The target is a bacterial VOC domain-containing protein. No binding was measured here: both the structures and the effects described come from a structure prediction model.

Target sequence: MKMNHVGIMVGDMDQAVEFYTQVLGLRLIMNNTKIIEERKTAIGRMCIAVFGEGFDSFNIAHMVTTDGIGVELFEMKHRAERHDLDFSRLGIFHFCLQTGDFETVMRKTEEYGGKVRMDVMRYHPDDDNKPAKMVYLEDPFGNLFELYSHSYEETYATDYE

The binder is a minibinder of 63 residues, and its starting design is the first baseline.

Starting binder sequence: DLEELLYEAHRIVNELYYADSKAFFKLNRLANEMERAFDDKDEDEFIKLYDEFIEEVEKAEDQ

Modelled complex:
Amino acid sequence: MKMNHVGIMVGDMDQAVEFYTQVLGLRLIMNNTKIIEERKTAIGRMCIAVFGEGFDSFNIAHMVTTDGIGVELFEMKHRAERHDLDFSRLGIFHFCLQTGDFETVMRKTEEYGGKVRMDVMRYHPDDDNKPAKMVYLEDPFGNLFELYSHSYEETYATDYE
Amino acid sequence: DLEELLYEAHRIVNELYYADSKAFFKLNRLANEMERAFDDKDEDEFIKLYDEFIEEVEKAEDQ
Repeated sequence: MKMNHVGIMVGDMDQAVEFYTQVLGLRLIMNNTKIIEERKTAIGRMCIAVFGEGFDSFNIAHMVTTDGIGVELFEMKHRAERHDLDFSRLGIFHFCLQTGDFETVMRKTEEYGGKVRMDVMRYHPDDDNKPAKMVYLEDPFGNLFELYSHSYEETYATDYE
Repeated sequence: DLEELLYEAHRIVNELYYADSKAFFKLNRLANEMERAFDDKDEDEFIKLYDEFIEEVEKAEDQ
């Protein structure tokens, strides 16, 4: 299996597209499209099966990472204002993006309405040969994400490197 | 009235999206601009955009 894409619920599509492109550097494939509830097509029936009758409409945008992983943004017509960070609830906890430029992303995250949740953490602060670091952030809607400086395997592999 | 025209514009765009039509990109942009004009209560701009939308639909049908 390969990771193909993730879907992210957002509170305002124009703000979300701006954040994910300008702050996180994702490439927009298809901009903001309103999908109207209907039962005439197979796709319309699939949307009703997923979201339930009465969703009325949603907006979707399609983006991609530099390594080809899709990111779909969804703005439901009937939605909460903000993602509630209640860690007692089951669900997808966060996503993670890799960058070499933490300082720019962290600054722009706050400039564009997001939040930096912690100081940058190095996994091995006493070993200059193991420079992997991370930080937790929020997008403007409270969706939690991380930045990593290195690949997942480089960060957690047990080999001395 | 204008709300019905906007609804139909989005329906047409949805059909092009499902069909992976290259006409989708321009018509989707126009439908989104029509919705903004509708929300801003700018009837003159809405009608201008609707005329452009219909012209582009006709071009797409002609190939």

The binder lays two helices and the loop between them against the target, mostly on the stretch from Met30 to Ile43. From helix 1, Tyr7 and His10 pack on the target's Ile36, and His10 also touches Lys34. Asn14 hydrogen-bonds through its side chain to the backbone of Lys34 and Ile36. Arg11 sits near the target's Lys40, a like charge. In the loop, Tyr17 packs on Met30 and Ile35 and hydrogen-bonds to His62, while Tyr18 packs on Ile43. From helix 2, Phe24 and Phe25 cover Met30, Asn28 and Asn32 hydrogen-bond to the backbone of the target's Asn32, and Glu35 forms a salt bridge with Lys34.

## Variant 1: Asn14Phe and Asn32His

Affinity after Asn14Phe and Asn32His is predicted to stand far below that of the baseline, which stays as it is. In the baseline, both asparagines use their side chains to hydrogen-bond to target backbone: Asn14 to Lys34 and Ile36, Asn32 to the target's own Asn32. The variant has no reliable predicted pose, so its new contacts can't be read. Phenylalanine's side chain can't hydrogen-bond, which may be part of the problem, but the pair doesn't separate the two mutations.

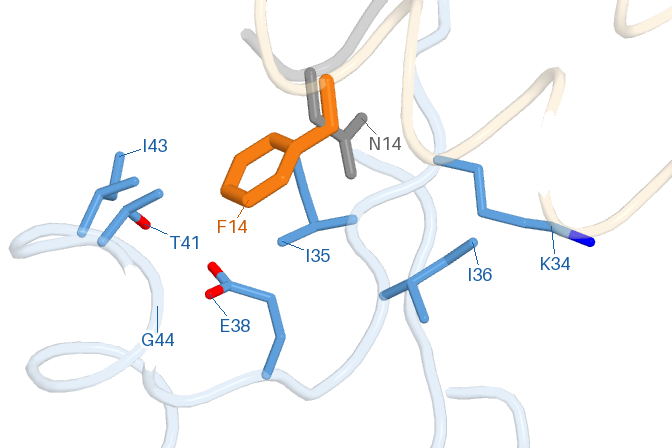
Close-up of Asn14Phe, old side chain gray and new one orange, with target residues including Lys34, Ile35 and Ile36 in blue. Only one of the repeated predictions is pictured each time, with dashes for its possible hydrogen bonds; some don't hold up in repeat predictions, and the text doesn't count them.

## Variant 2: Tyr18Leu and Phe25Asp

If I had to sum up Tyr18Leu and Phe25Asp in a word, it'd be "better", as a prediction. Both mutations carry forward into a new baseline. In the loop, Tyr18 packs on Ile43; Leu18 keeps that contact and adds Met30, a greasy side chain meeting greasy neighbors. On helix 2, Phe25 gives up its packing on Met30, and Asp25 makes no steady contact with the target. The gain can't be assigned to either mutation alone, but the modelled interface evidently doesn't need Phe25.

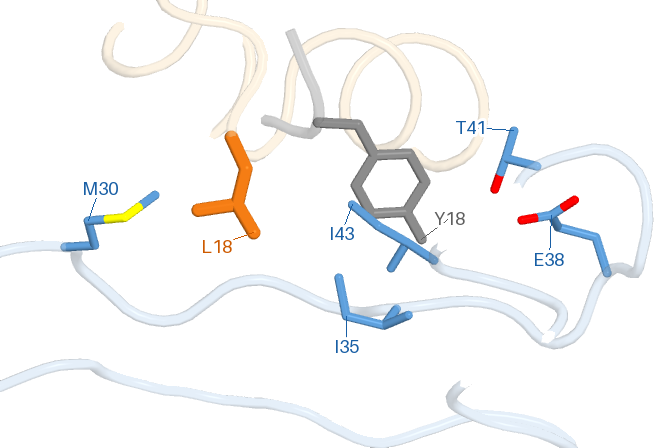
Close-up of Tyr18Leu, with target residues including Met30 and Ile43.

## Variant 3: Phe24Gln and Asn32Asp

If Phe24Gln and Asn32Asp go ahead, the baseline is predicted to be much the better binder of the target, so it is kept. Phe24, on helix 2, packs on Met30 and Thr33, and Asn32 hydrogen-bonds to the backbone of the target's Asn32. The model finds no dependable placement for the variant. Glutamine is more polar than phenylalanine and suits a contact with Met30 less well, a plausible reason for some of the loss. The share due to Asn32Asp is unknown.

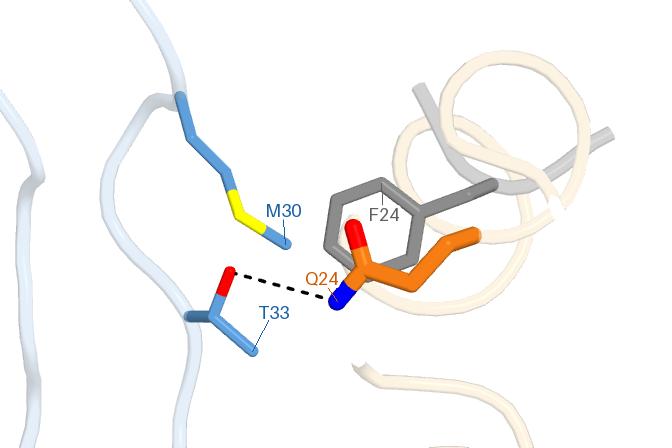
Close-up of Phe24Gln, with the target's Met30 and Thr33.

## Variant 4: Arg11Thr and Glu35Gly

Introducing Arg11Thr and Glu35Gly into the binder is predicted to decrease its affinity for the target by a large margin, and neither is kept. In the current baseline, Arg11 on helix 1 packs on the target's Ile36 and Glu38, and Glu35 on helix 2 pairs with Lys34. Both replacements are smaller and uncharged, and glycine can't form the salt bridge. That loss probably matters, though the variant's pose is too uncertain to show what replaces it.

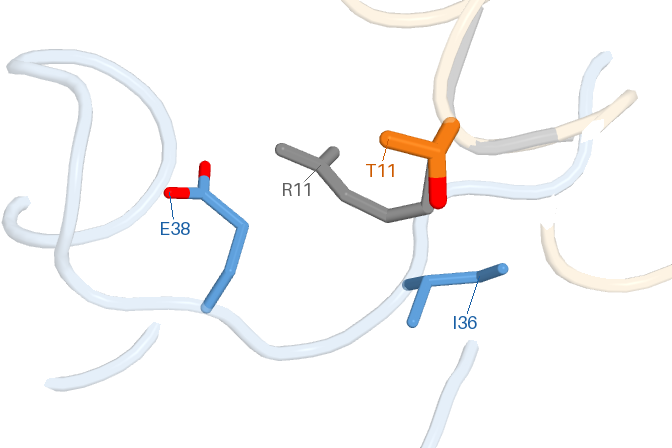
Close-up of Arg11Thr, the variant laid onto the earlier design's pose, with the target's Ile36 and Glu38.

## Variant 5: His10Tyr and Tyr17Asn

With His10Tyr and Tyr17Asn, this binder is predicted to grip the target far worse, and the baseline stands. His10 packs on Lys34 and Ile36. Tyr17, in the loop, packs on Met30, Thr33 and Ile35 and hydrogen-bonds to His62. Asparagine is smaller and has no aromatic ring to cover those residues, so Tyr17Asn is a reasonable suspect. With no trustworthy pose and two mutations at once, it remains only that.

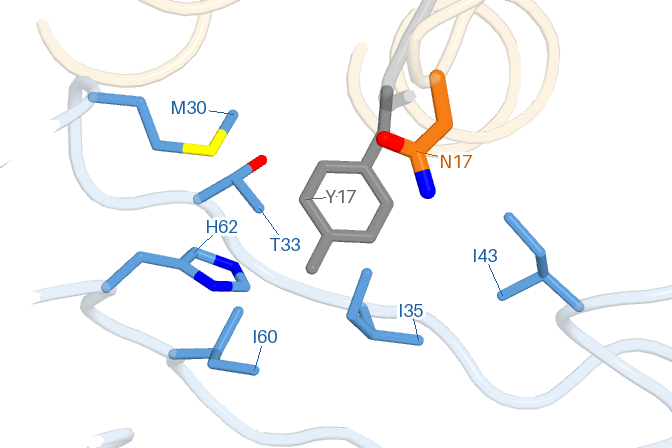
Close-up of Tyr17Asn, with target residues including Met30, Ile35 and His62.

## Variant 6: His10Lys and Asn28Ser

Checked in silico, His10Lys and Asn28Ser look like a large binder downgrade, and the baseline is unchanged. His10 rests on Lys34 and Ile36; a lysine there would bring positive charge toward the target's Lys34. Asn28, on helix 2, hydrogen-bonds to the backbone of the target's Asn32 and to Thr33, and serine is shorter. Either change could hurt, but the prediction doesn't settle on a pose that would tell them apart.

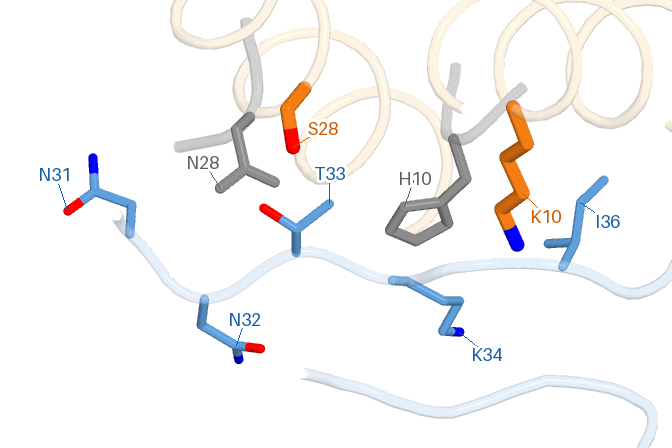
Close-up of Asn28Ser and His10Lys, with target residues including Asn32, Thr33, Lys34 and Ile36.

## Variant 7: Phe24Tyr and Asn28Gln

Affinity after Phe24Tyr and Asn28Gln is predicted to stand far below that of the baseline, which is retained. This time the contacts are visible. Tyr24 still packs on Met30 and trades its packing on Thr33 for a hydrogen bond. Gln28 loses the hydrogen bonds Asn28 made to Thr33 and to the backbone of the target's Asn32, leaving only a faint touch on Asn31 and Asn32. The longer side chain may not fit where asparagine did.

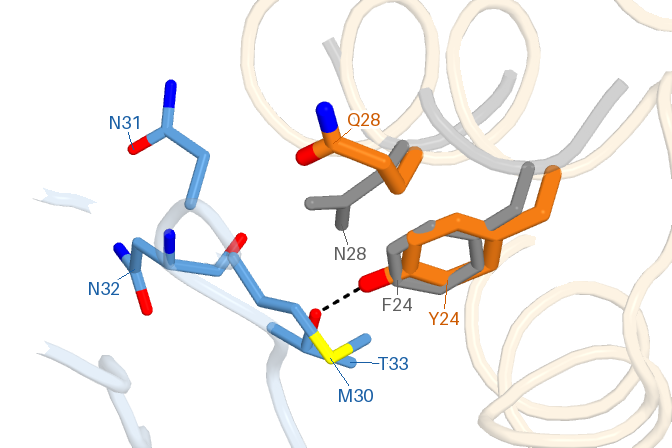
Close-up of Phe24Tyr and Asn28Gln, with the target's Met30, Asn31, Asn32 and Thr33.

## Variant 8: His10Tyr and Asn14Gln

If I had to sum up His10Tyr and Asn14Gln in a word, it'd be "worse", and by a wide predicted margin; the baseline stays. Tyr10 keeps His10's packing on Lys34 and Ile36. Gln14 keeps the hydrogen bond to the backbone of Ile36 but loses the one to Lys34, reaching Glu38 instead. Nearby, Leu18 drops its contacts with Met30 and Ile43, while Glu15 gains Thr41. Glutamine's extra length may upset the local fit, though the contacts don't fully explain so large a drop.

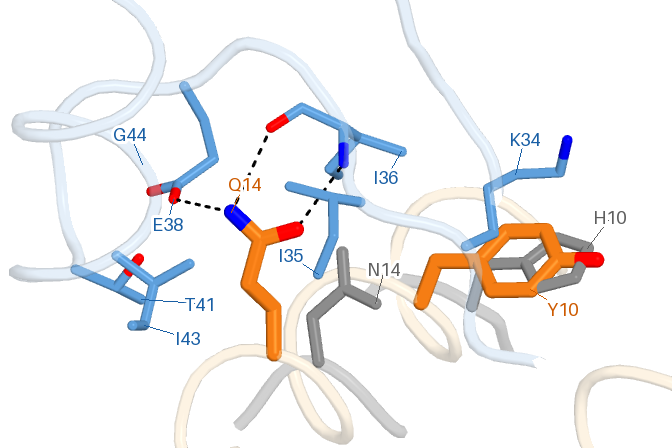
Close-up of Asn14Gln and His10Tyr, with target residues including Lys34, Ile35, Ile36 and Glu38.

## Variant 9: Phe24Met and Glu35Lys

If Phe24Met and Glu35Lys go ahead, the baseline is predicted to be by far the better binder of the target, so it remains in place. Phe24 packs on Met30 and Thr33; methionine is still greasy but not aromatic. Glu35 pairs with the target's Lys34, and lysine would replace that attraction with repulsion between like charges. This is a likely contributor, but no confident arrangement emerges to confirm it.

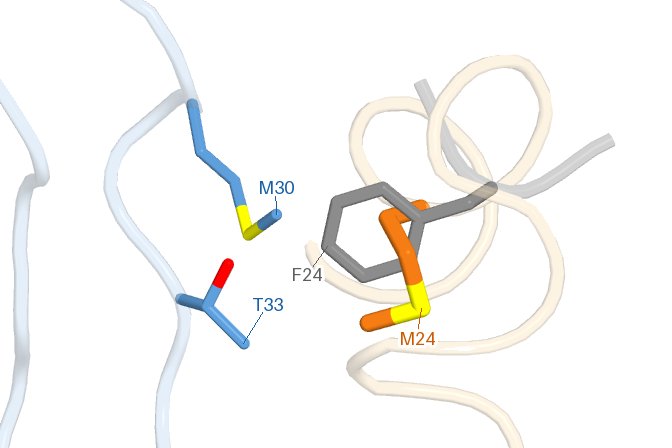
Close-up of Phe24Met, with the target's Met30 and Thr33.

## Variant 10: Arg11His and Leu18Ala

Introducing Arg11His and Leu18Ala into the binder is predicted to increase its affinity for the target, and both mutations join the baseline. Arg11 packs on Ile36 and Glu38; His11 hydrogen-bonds to Glu38 and packs on Glu38 and Lys40. Ala18 gives up nearly all of Leu18's contact with Met30 and Ile43. Meanwhile Asn14 gains Ile43, Glu15 gains Thr41 and Tyr17 gains Ile60. Perhaps the smaller alanine leaves room for these neighbors, but the two mutations aren't tested apart.

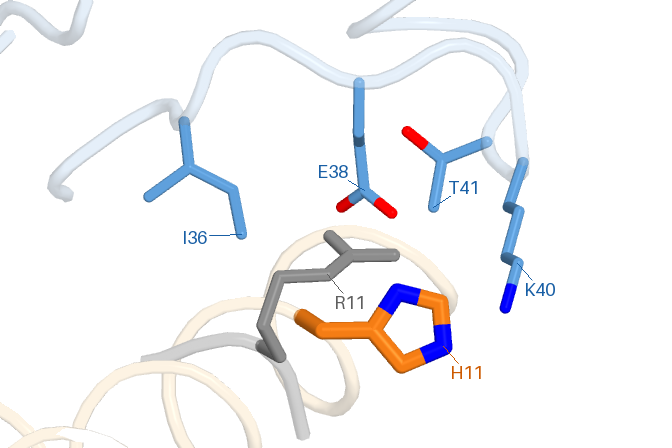
Close-up of Arg11His, with the target's Ile36, Glu38, Lys40 and Thr41.

## Variant 11: His10Lys and His11Arg

With His10Lys and His11Arg, this binder is predicted to grip the target far worse, and the baseline holds. His11Arg restores the starting residue, giving up a histidine that hydrogen-bonds to Glu38. His10Lys again places a positive charge where His10 packs on Lys34 and Ile36. Repulsion from Lys34 is a fair inference, but the pose is unreliable and the mutations come as a pair.

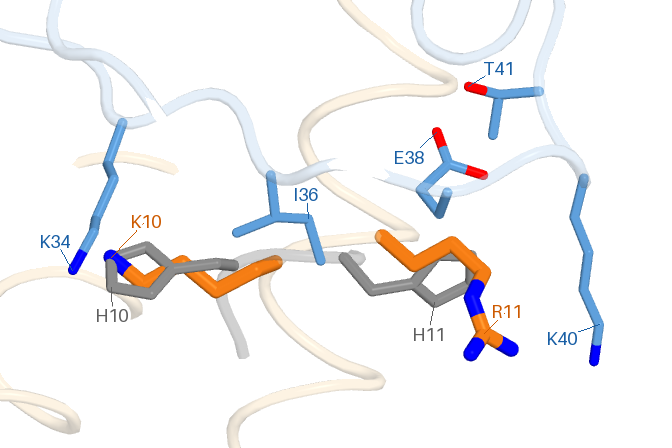
Close-up of His11Arg and His10Lys, with target residues including Lys34, Ile36, Glu38 and Lys40.

## Variant 12: His11Ile and Asn14Leu

Checked in silico, His11Ile and Asn14Leu look like a binder downgrade, so the baseline carries on. Ile11 packs on Ile36, Glu38 and Lys40 but loses His11's hydrogen bond to Glu38. Leu14 packs on Ile35, Thr41 and Ile43 but can't make Asn14's hydrogen bonds to the backbone of Lys34 and Ile36. Glu15 also loses Thr41, and Tyr17 loses Ile60. The added greasy packing seems not to repay the lost polar contacts.

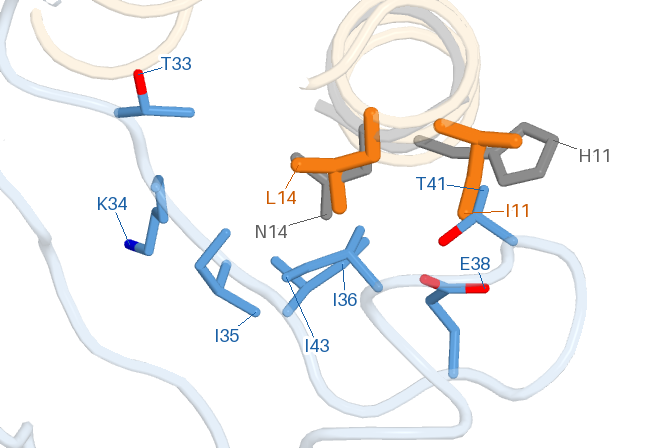
Close-up of Asn14Leu and His11Ile, with target residues including Lys34, Ile35, Ile36 and Glu38.

## Variant 13: Asn14Leu and Asn28Lys

Affinity after Asn14Leu and Asn28Lys is predicted to stand far below that of the baseline, which is kept. Leu14 packs on Ile35 and Glu38, again without Asn14's backbone hydrogen bonds. Lys28 still packs on Thr33 but hydrogen-bonds to the backbone of Asn31, losing the bonds to Thr33 and to the backbone of the target's Asn32. Glu15 loses Thr41 too. Fewer well-matched polar contacts may explain the drop, without dividing the blame.

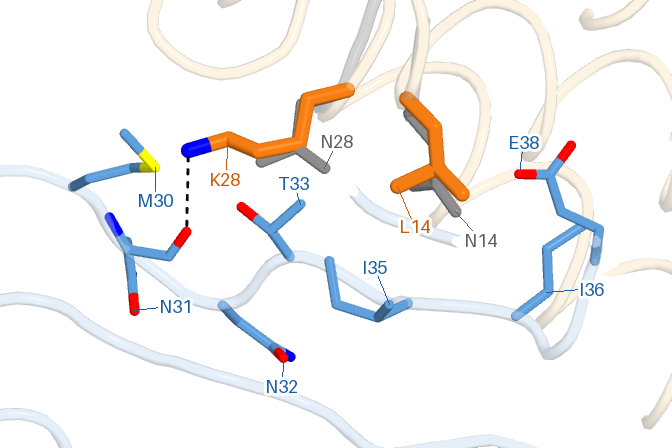
Close-up of Asn14Leu and Asn28Lys, with target residues including Asn31, Asn32, Thr33 and Ile35.

## Variant 14: Tyr7Met and Asn14Trp

If I had to sum up Tyr7Met and Asn14Trp in a word, it'd be "worse", again by a large predicted margin, and the baseline doesn't change. Tyr7, near the start of helix 1, packs on Ile36. Asn14 packs on Ile35 and Ile43 and bonds to the backbone of Lys34 and Ile36. Tryptophan is much bulkier than asparagine and may not fit there. The variant's placement is too uncertain to test that, or to judge Tyr7Met.

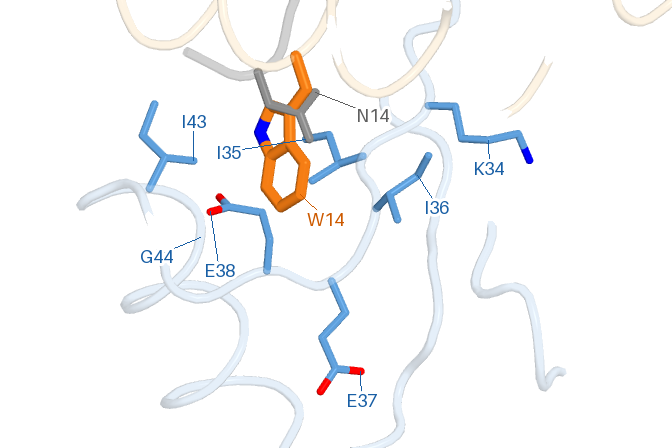
Close-up of Asn14Trp, with target residues including Lys34, Ile35, Ile36 and Ile43.

## Variant 15: Tyr7Phe and Tyr17Asp

If Tyr7Phe and Tyr17Asp go ahead, the baseline is predicted to be the better binder of the target by a wide margin, and it stays. Phe7 keeps Tyr7's packing on Ile36. Tyr17, by contrast, packs on Met30, Thr33, Ile35, Ile43, Ile60 and His62 and hydrogen-bonds to His62; Asp17 keeps no steady contact at all. Losing a large aromatic side chain from this greasy patch is the likelier cause.

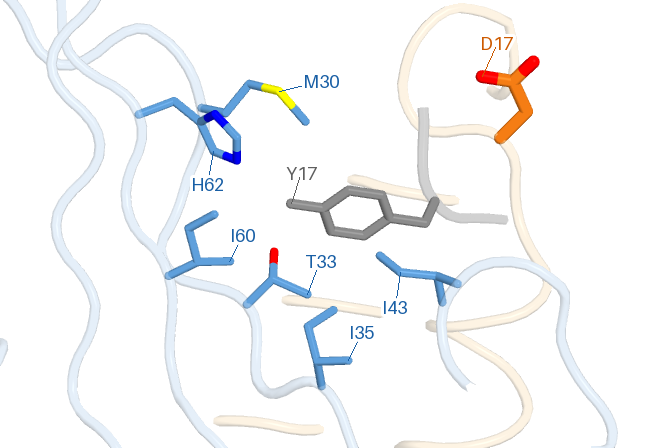
Close-up of Tyr17Asp, with the target's Met30, Thr33, Ile35, Ile43, Ile60 and His62.

## Variant 16: His10Phe and Glu35Asp

Introducing His10Phe and Glu35Asp into the binder is predicted to leave its affinity for the target about unchanged, and the baseline is not replaced. Phe10 packs on Lys34 and Ile36 just as His10 does. Asp35 keeps the salt bridge with Lys34, though not the packing of the longer glutamate. Conserving the aromatic ring and the negative charge may be why so little changes.

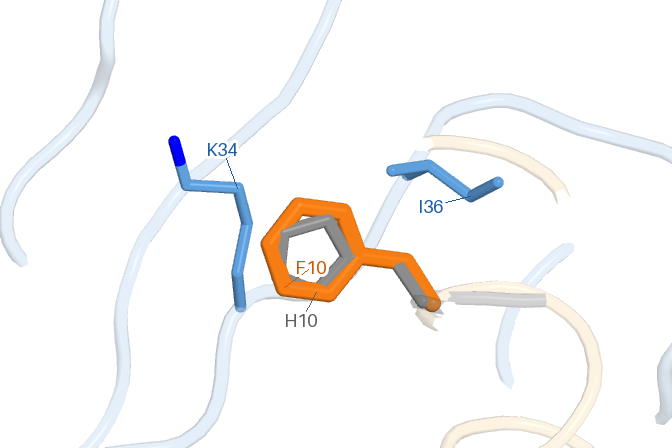
Close-up of His10Phe, with the target's Lys34 and Ile36.

## Variant 17: Phe24Trp and Arg36Leu

With Phe24Trp and Arg36Leu, this binder is predicted to grip the target about the same, so the baseline stays. Trp24 packs on Met30, as Phe24 does, and adds Thr33. Tyr17, however, loses Thr33 and Ile60. Arg36 only grazes the target's Asp14, and Leu36 has no steady contact. The gains and losses may roughly cancel.

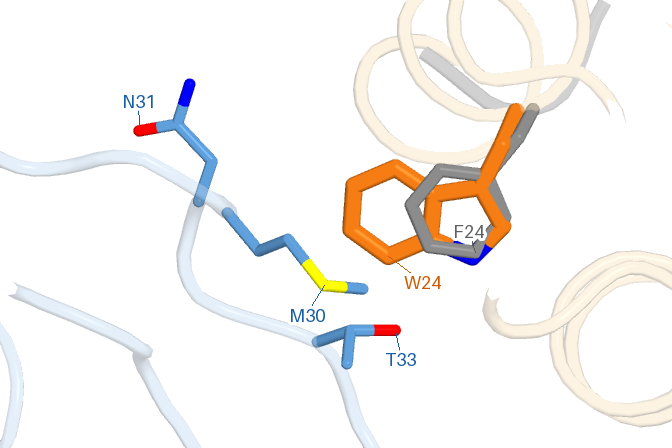
Close-up of Phe24Trp, with the target's Met30, Asn31 and Thr33.

## The final design

The best design is the baseline set by Arg11His and Leu18Ala. It differs from the start by Arg11His, Tyr18Ala and Phe25Asp, and is predicted to bind far better than the starting design.

Final binder sequence: DLEELLYEAHHIVNELYAADSKAFDKLNRLANEMERAFDDKDEDEFIKLYDEFIEEVEKAEDQ

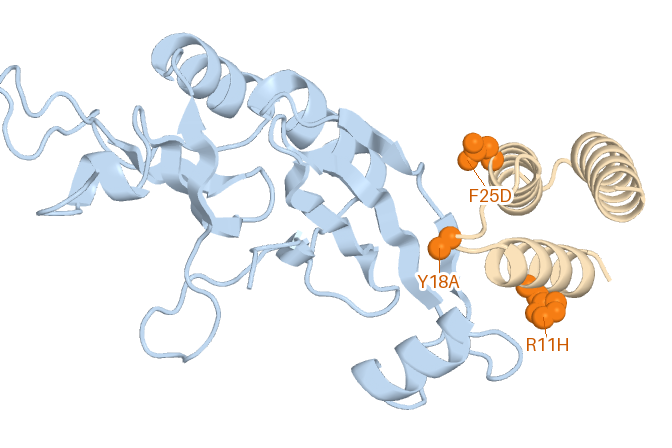
The whole final complex, target pale blue and binder pale orange, with the side chains that differ from the start as orange spheres.

## What this target wants from a binder

The predictions favor a binder that covers the target's greasy patch and also satisfies the polar edge beside it. Tyr17 is the broadest contact, reaching Met30, Ile35, Ile43, Ile60 and His62. It calls for a large aromatic side chain that can also hydrogen-bond; both variants with a small polar or acidic residue there fare far worse. Position 24 wants a greasy aromatic over Met30: tryptophan is tolerated alongside Arg36Leu, while glutamine, methionine and tyrosine appear only in losing pairs.

Asn14 and Asn28 look best left alone. Their side chains hydrogen-bond to target backbone, and every replacement tried, whether larger, greasier, shorter or charged, belongs to a weaker predicted variant. Asn32 makes a similar bond, and its two replacements fare no better. Each of these mutations came with a partner, so the evidence is consistent rather than conclusive.

Facing Lys34, position 35 favors a negative charge, with aspartate apparently able to stand in for glutamate. At position 10, histidine or phenylalanine seems to suit Lys34 and Ile36, lysine is best avoided, and tyrosine is unresolved. Tyr7 packs on Ile36, but its own tests settle little. At position 11, histidine's link to Glu38 looks useful, while position 18 seems to accept a small residue and position 25 an acidic one. The broad lesson is to keep aromatics on the greasy patch, asparagines at the exposed backbone and negative charge by Lys34, and to be wary of adding bulk or grease where a hydrogen bond already does the work.